The target was a flavin reductase like domain-containing protein from Aliiroseovarius.

Target sequence: MKSFNPGPEHAAELRGVLGTFPTGVTVVTTSALIAGKRQPVGMTVNSFTSVSLDPPLVLWCPALVSARHDVFVTAEHFAIHILAETQRELAQHFARNGDDFTRVPHQIDDHGVPHLEGCVARLDCITERVMDGGDHSIILGRVLRASHDMSASLAFRAGKFGAFREGV

Starting minibinder: MKREPPKGFIEVDEKRLKYYKEFYNAYKQDPSVLSDFDFFQFFSPDVDLLIDENGNLVNVYIKDELGLKGR

Predicted starting complex, target first:
């Protein structure tokens, strides 16, 4: 087993080690007020986890090196979409484009938050707390509504999209 | 090195600049270690990188179109 001490000179190696942990893939949505007009914003992340069932809490971590970071840390409401295995292109879209919803089917909720279609689950959240996480912020959300279907989730590991398959 | 931000962009603070430099240096050493998520968040039309003649990242400007300037 290989060992190293984390530091700036080993950041790429640490990223590789962390990437061995498989995750789902999410798109988080909210809206931002731009020139007096509310505009939808989306961001693809895999830094999502559950926190608590009672109260119903989740967290996710936007990177400070994202131009979309400040939109999400100041947002009151947001929705977390757990993507289906058929939604790889949607994941890539919101990794690249935060403000282009022109070809993305969605509905706007009463808080101005976009709800995307076809996902495994959607968690409609209010921001509970924002915390410093070094090169990310940690956004703790309280889940006000959860919606789901039985579709298979999109997976991500070692920089690659994939799927989860049962069996050993 | 310093120049005026592009129109509609703002200079990132020192904390964010530190992390942009760390990501940029990791990319220079081995481009394959950045996932598609990291690459497009970093090399986005919403991000302008100021790189000096020696290839070092010295400043970063981000597009302020999302309404966060002056907060």
């Amino acid at each position: 087993m290989k060992s190293f001490n984390p530091g700036p000179e080993h950041a790429a190696e640490l990223r590789g080690v962390l990437g061995t942990f498989p995750t789902g893939v999410t798109v988080v949505t909210t809206s931002a007020l731009i020139a007096g007009k509310r505009q939808p914003v989306g961001m693809t992340v895999n830094s999502f986890t559950s926190v608590s069932l009672d109260p119903p809490l989740v967290l996710w971590c936007p990177a400070l090196v994202s131009a979309r970071h400040d939109v999400f840390v100041t947002a009151e409401h947001f929705a977390i979409h757990i993507l289906a295995e058929t939604q790889r292109e949607l994941a890539q879209h919101f990794a690249r484009n935060g403000d282009d919803f022109t070809r993305v089917p969605h509905q706007i909720d009463d808080h101005g938050v976009p709800h995307l279609e076809g996902c495994v689950a959607r968690l409609d959240c209010i921001t509970e707390r924002v915390m410093d996480g070094g090169d990310h912020s940690i956004i703790l959300g309280r889940v006000l509504r959860a919606s789901h279907d039985m579709s298979a989730s999109l997976a991500f590991r070692a920089g690659k999209f994939g799927a989860f398959r049962e069996g050993v | 090195m310093k120049r005026e931000p592009p129109k509609g962009f703002i200079e990132v603070d020192e904390k964010r600049l530190k992390y942009y430099k760390e990501f940029y240096n990791a990319y220079k050493q081995d481009p394959s270690v950045l996932s598609d998520f990291d690459f497009f968040q970093f090399f986005s039309p919403d991000v302008d990188l100021l790189i000096d003649e020696n290839g070092n990242l010295v400043n970063v400007y981000i597009k302020d179109e999302l309404g966060l300037k002056g907060r």

All structures and binding outcomes described here were predicted by computation, and none was measured.

The p.Arg71Met mutant had about the same predicted affinity as the starting binder, which remained the baseline. Neither arginine nor methionine at the binder's C terminus kept in touch with the target.

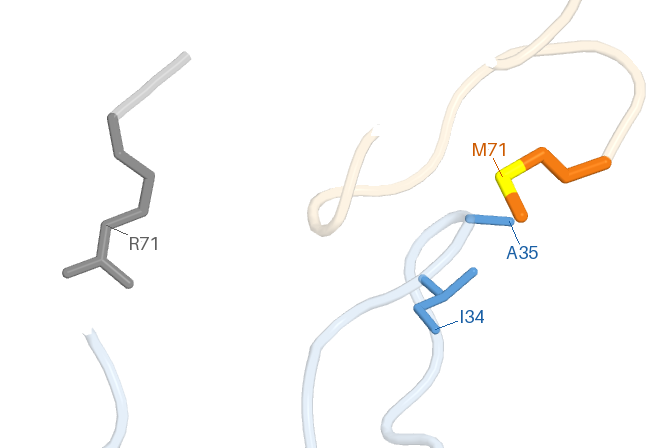
The p.Arg71Met site, superposed, with the old side chain in gray, the new in orange and target Ile34 and Ala35 in blue. The close-ups each come from a single predicted structure, whose polar contacts are dashed; the discussion ignores those that don't recur across predictions.

Under p.Leu68His, the modelled interface became neither stronger nor weaker, and the baseline stood. The loop leucine had rested against target Asp70, whereas histidine found no lasting partner, suggesting that this contact mattered little.

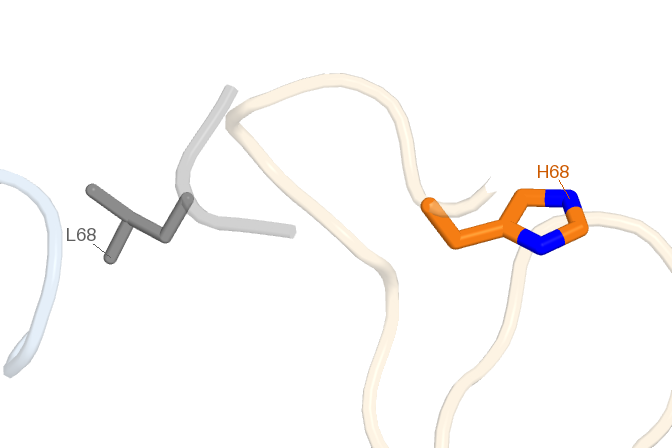
The p.Leu68His site, superposed, with no target residue near enough to draw.

Following p.Glu22Ile and p.Leu68Arg, the target was predicted to be bound far better, and both were carried forward. In the binder's first helix, Ile22 met target Pro8, where glutamate had made no stable contact, and nearby Ala26 settled against target Ala11 and Ala12. Binder Arg68 only grazed target Asp70, though their charges were complementary. Either nonpolar packing or charge attraction could have contributed.

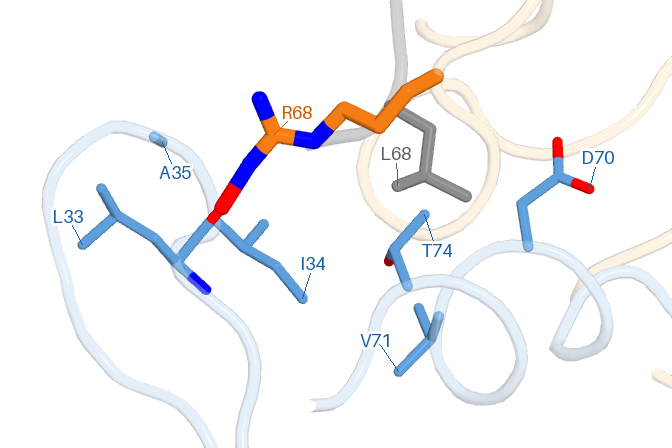
Substitution p.Leu68Arg near target Ile34, Asp70, Val71 and Thr74.

The computed affinity of the p.Phe23Thr and p.Asp46Trp mutant was lower than the baseline's. In a binder loop, tryptophan removed a negative charge near target Asp99 and lay against target Val41, Ala67, Arg68, Gly98 and Asp99. Thr23, however, lost the ring's contact with target Asp135 and scarcely reached Val65, while binder Ile22 and Ala26 lost their partners. These first-helix losses may have outweighed any gain.

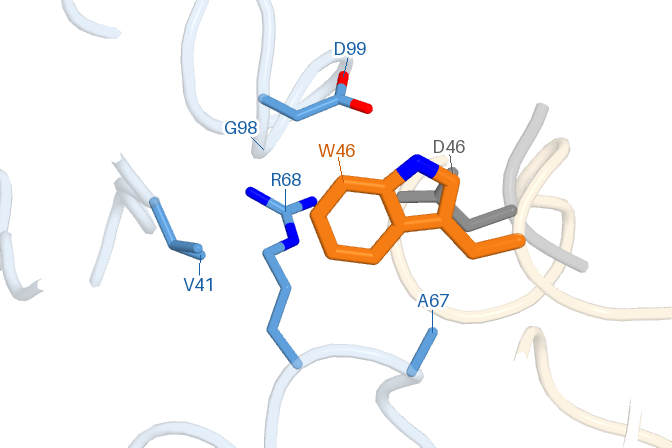
Substitution p.Asp46Trp among target Val41, Ala67, Arg68, Gly98 and Asp99.

With p.Ile62Phe, the predicted interface became weaker. On the binder's third strand, phenylalanine kept isoleucine's contact with target Ala67 and added Ser66. Elsewhere, binder Asp36 lost its salt bridge to target Arg15, and binder Gln29 its hydrogen bond to the target Glu9 backbone. The larger ring perhaps shifted the binder's seating.

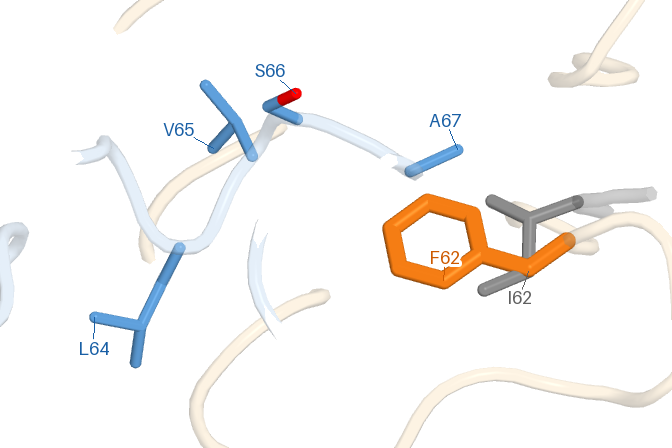
Substitution p.Ile62Phe beside target Ser66 and Ala67.

After p.Phe37Val, the target was expected to be bound far worse. From the binder's third helix, phenylalanine had reached target Val25, Thr44, Val45, Asn46, Phe156 and Phe161. Valine retained only Thr44 and Phe156, probably leaving this largely nonpolar pocket underfilled.

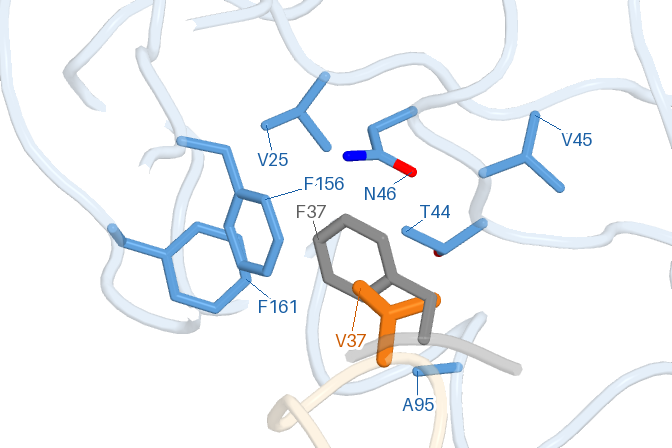
Substitution p.Phe37Val among target Val25, Thr44, Phe156 and Phe161.

Predicted affinity was far lower for the p.Tyr19Gly and p.Phe40His mutant. In the baseline, first-helix Tyr19 had covered target Leu64, Gly134 and Asp135, and third-helix Phe40 had met target Ala95 and Arg96. The mutant could not be placed reliably, so its contacts were unknown. Glycine removes packing surface and tends to destabilize helices, but its share of the loss was not isolated.

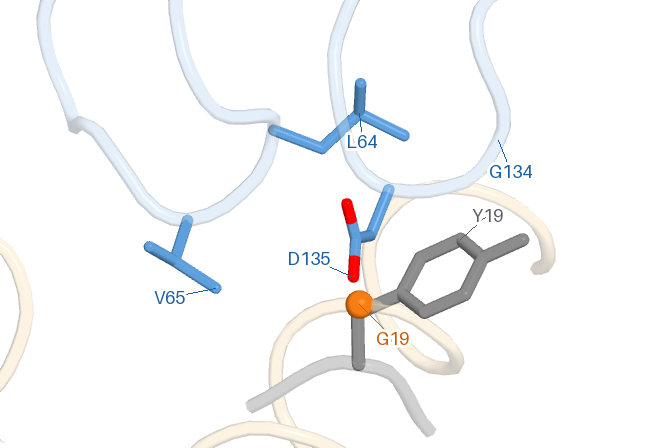
Substitution p.Tyr19Gly with target Leu64, Val65, Gly134 and Asp135.

Under p.Tyr19Arg and p.Ile62Met, the computed interface became far weaker. Again no dependable arrangement emerged to show what replaced the packing of Tyr19, or of Ile62 against target Ala67. Losing the tyrosine was common to this mutant and the previous one, which suggested, without proving, that its ring mattered.

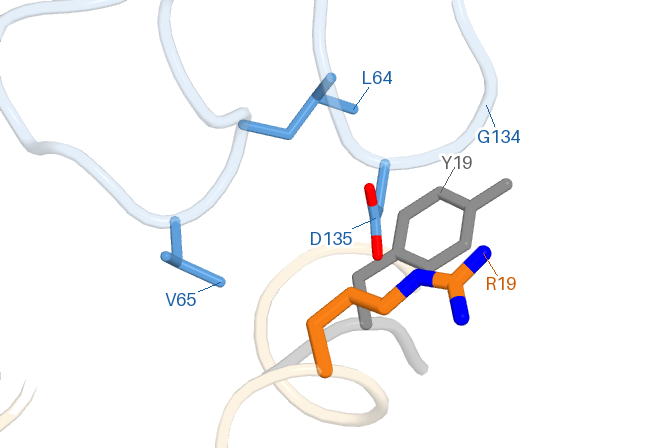
Substitution p.Tyr19Arg with target Leu64, Val65, Gly134 and Asp135.

Following p.Arg16Val and p.Asp46Leu, predicted binding was far worse than the baseline's. First-helix Arg16 had lain along target Leu64, hydrogen-bonded to its backbone and formed a salt bridge with target Asp70. Valine could supply neither polar interaction, a plausible cause, although the mutant's position was uncertain and a cost from Leu46 could not be excluded.

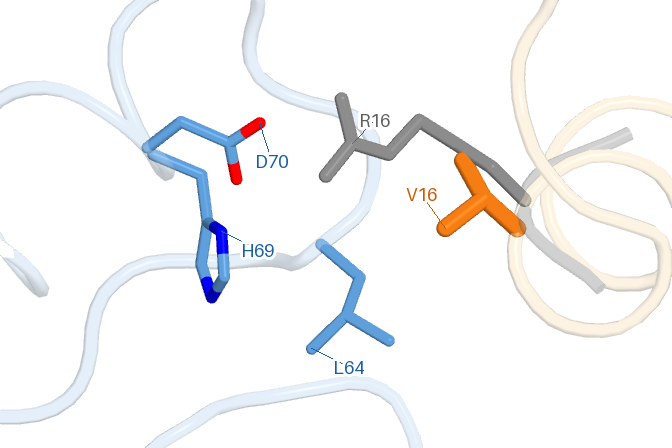
Substitution p.Arg16Val with target Leu64, His69 and Asp70.

The p.Ala26Leu and p.Leu66Ile mutant had lower modelled affinity. Leu26 touched target Ala11 and Ala12 just as alanine had, but binder Ile22 and Gln29 lost their contacts with target Pro8 and Glu9. Loop position 66 traded packing against target Val71 for glancing contacts around it. Either added bulk in the helix or altered branching in the loop might have been responsible.

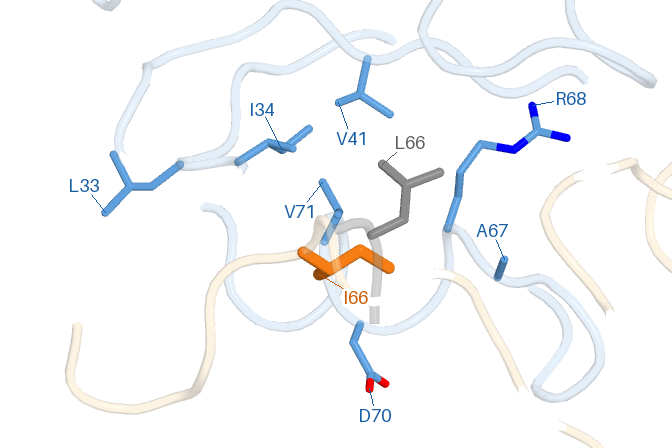
Substitution p.Leu66Ile near target Leu33, Ile34, Ala67, Arg68 and Val71.

With p.Pro45His and p.Glu65Ile, the predicted interface stayed about as strong, and neither loop substitution was kept. His45 made a backbone-to-backbone hydrogen bond with target Arg96, which proline had merely brushed. Position 65 exchanged target Ile34 for Arg68 and Val71, and binder Asp46 gained a salt bridge to target Arg68. The contacts did not explain the lack of benefit.

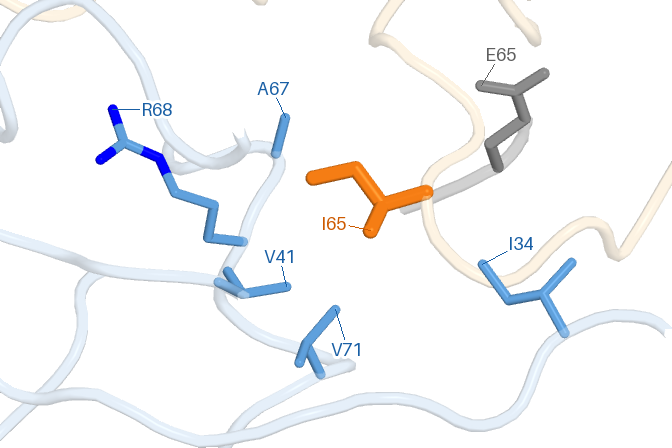
Substitution p.Glu65Ile near target Ile34, Arg68 and Val71.

After p.Ser35Asn and p.Asp46Glu, the target was predicted to be bound better, and this mutant became the baseline. Second-helix position 35 touched target Gly159 as before. Glu46 remained near the like charge of target Asp99, but now packed and formed a salt bridge with target Arg68 and hydrogen-bonded to the Gly98 backbone. Its longer reach plausibly helped, though Asn35 may also have contributed.

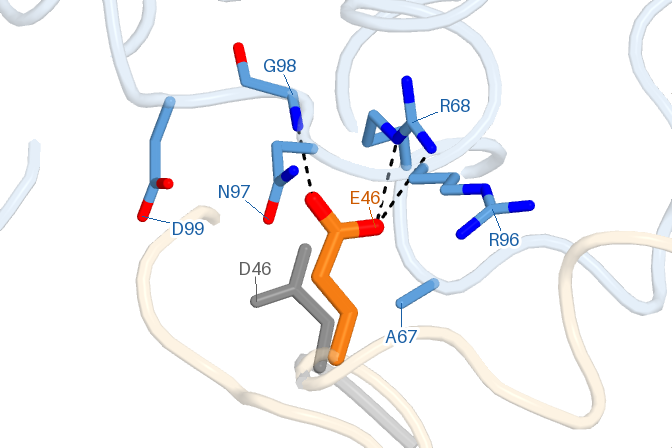
Substitution p.Asp46Glu beside target Arg68, Gly98 and Asp99.

The computed affinity of the p.Phe23Lys mutant fell below that of the new baseline. Lysine preserved the contact with target Val65 but lost Asp135, despite their opposite charges. Together with the earlier threonine mutant, this suggested that the site preferred a broad ring to a polar side chain.

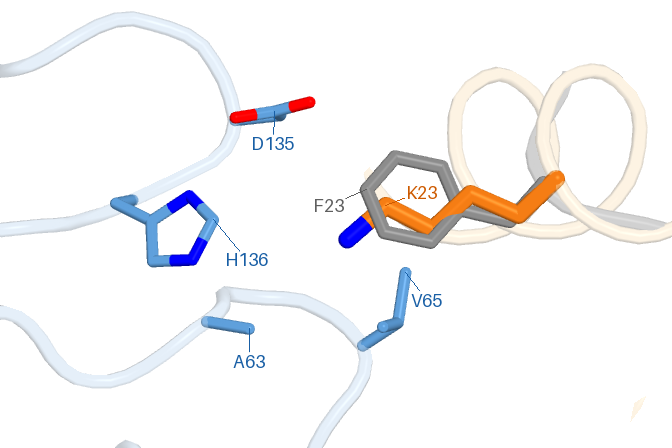
Substitution p.Phe23Lys near target Ala63, Val65, Asp135 and His136.

Under p.Glu65Phe, the modelled interface became stronger, and the substitution joined the baseline. Glutamate had leaned on target Ile34, whereas phenylalanine spread across target Ala67, Arg68, Val71, Gly98 and Asp99. Isoleucine had also removed the charge, without a net gain in its double mutant, so the ring's wider coverage seemed the likelier explanation.

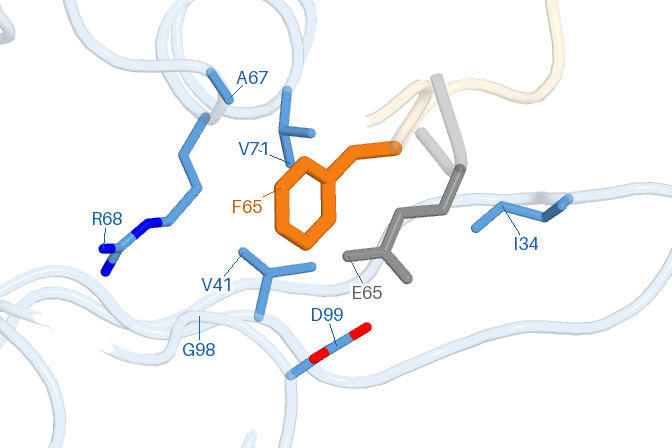
Substitution p.Glu65Phe among target Ile34, Ala67, Arg68, Val71 and Asp99.

Following p.Asp30Gly, the target was expected to be bound worse. The loop aspartate had only skimmed target Ala12, and glycine made no persistent contact. Packing also lapsed between binder Ile22 and target Pro8, and between binder Asp36 and target Arg15, so the cost may have come indirectly from a looser loop.

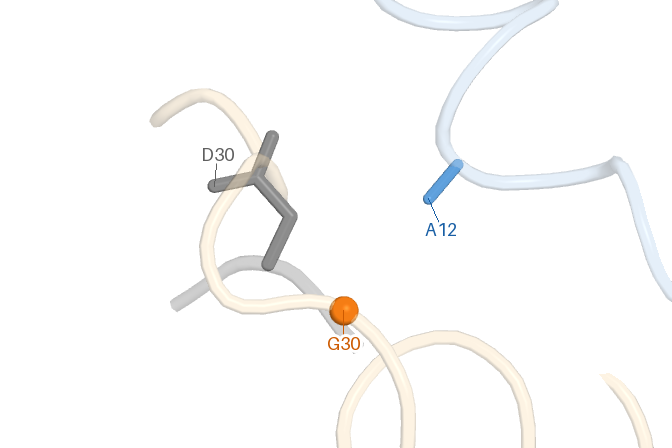
Substitution p.Asp30Gly beside target Ala12.

Predicted affinity was higher for the p.Phe40Gln mutant, which became the baseline. Glutamine rested against target Ala95 as phenylalanine had, so local contacts did not explain the gain. Elsewhere, binder Arg16 and Gln29 gained hydrogen bonds to the backbones of target Ser66 and Pro8, respectively, while binder Ile22 left Pro8 and binder Asp38 lost its salt bridge to target Arg15.

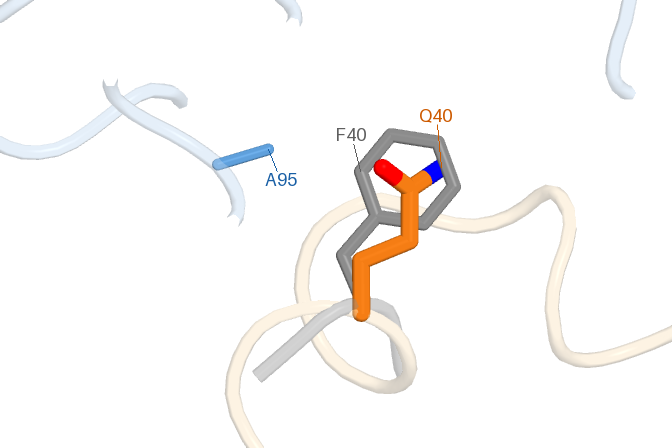
Substitution p.Phe40Gln beside target Ala95.

That mutant was the best overall, with a confidently modelled interface and far better predicted binding than the start. It carried p.Glu22Ile, p.Ser35Asn, p.Phe40Gln, p.Asp46Glu, p.Glu65Phe and p.Leu68Arg.

Final sequence: MKREPPKGFIEVDEKRLKYYKIFYNAYKQDPSVLNDFDFQQFFSPEVDLLIDENGNLVNVYIKDFLGRKGR

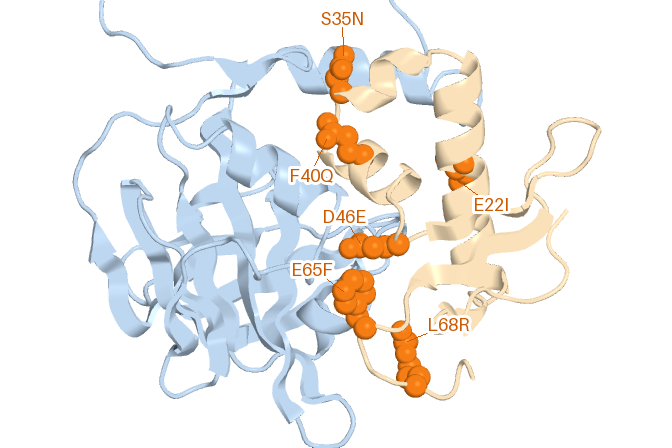
The final complex, with the target in pale blue, the binder in pale orange and the substituted side chains as orange spheres.

The predictions most clearly favored a large aromatic side chain at binder position 37, filling the pocket lined by target Val25, Phe156 and Phe161. They also favored phenylalanine at 23, against target Val65 and Asp135, and at 65, across target Ala67, Arg68 and Val71, whereas position 40 did better with glutamine.

Evidence from paired substitutions supported keeping binder Arg16 and Tyr19 around target Leu64, and Ala26 and Leu66 at their respective patches. It also favored Ile22 together with binder Arg68, which ultimately formed a salt bridge with target Asp70, and Asn35 together with Glu46, which reached target Arg68. The predictions argued against shrinking binder Phe37, making position 23 polar, placing a ring at 62 or introducing glycine at 30, and added local contacts did not reliably improve a design.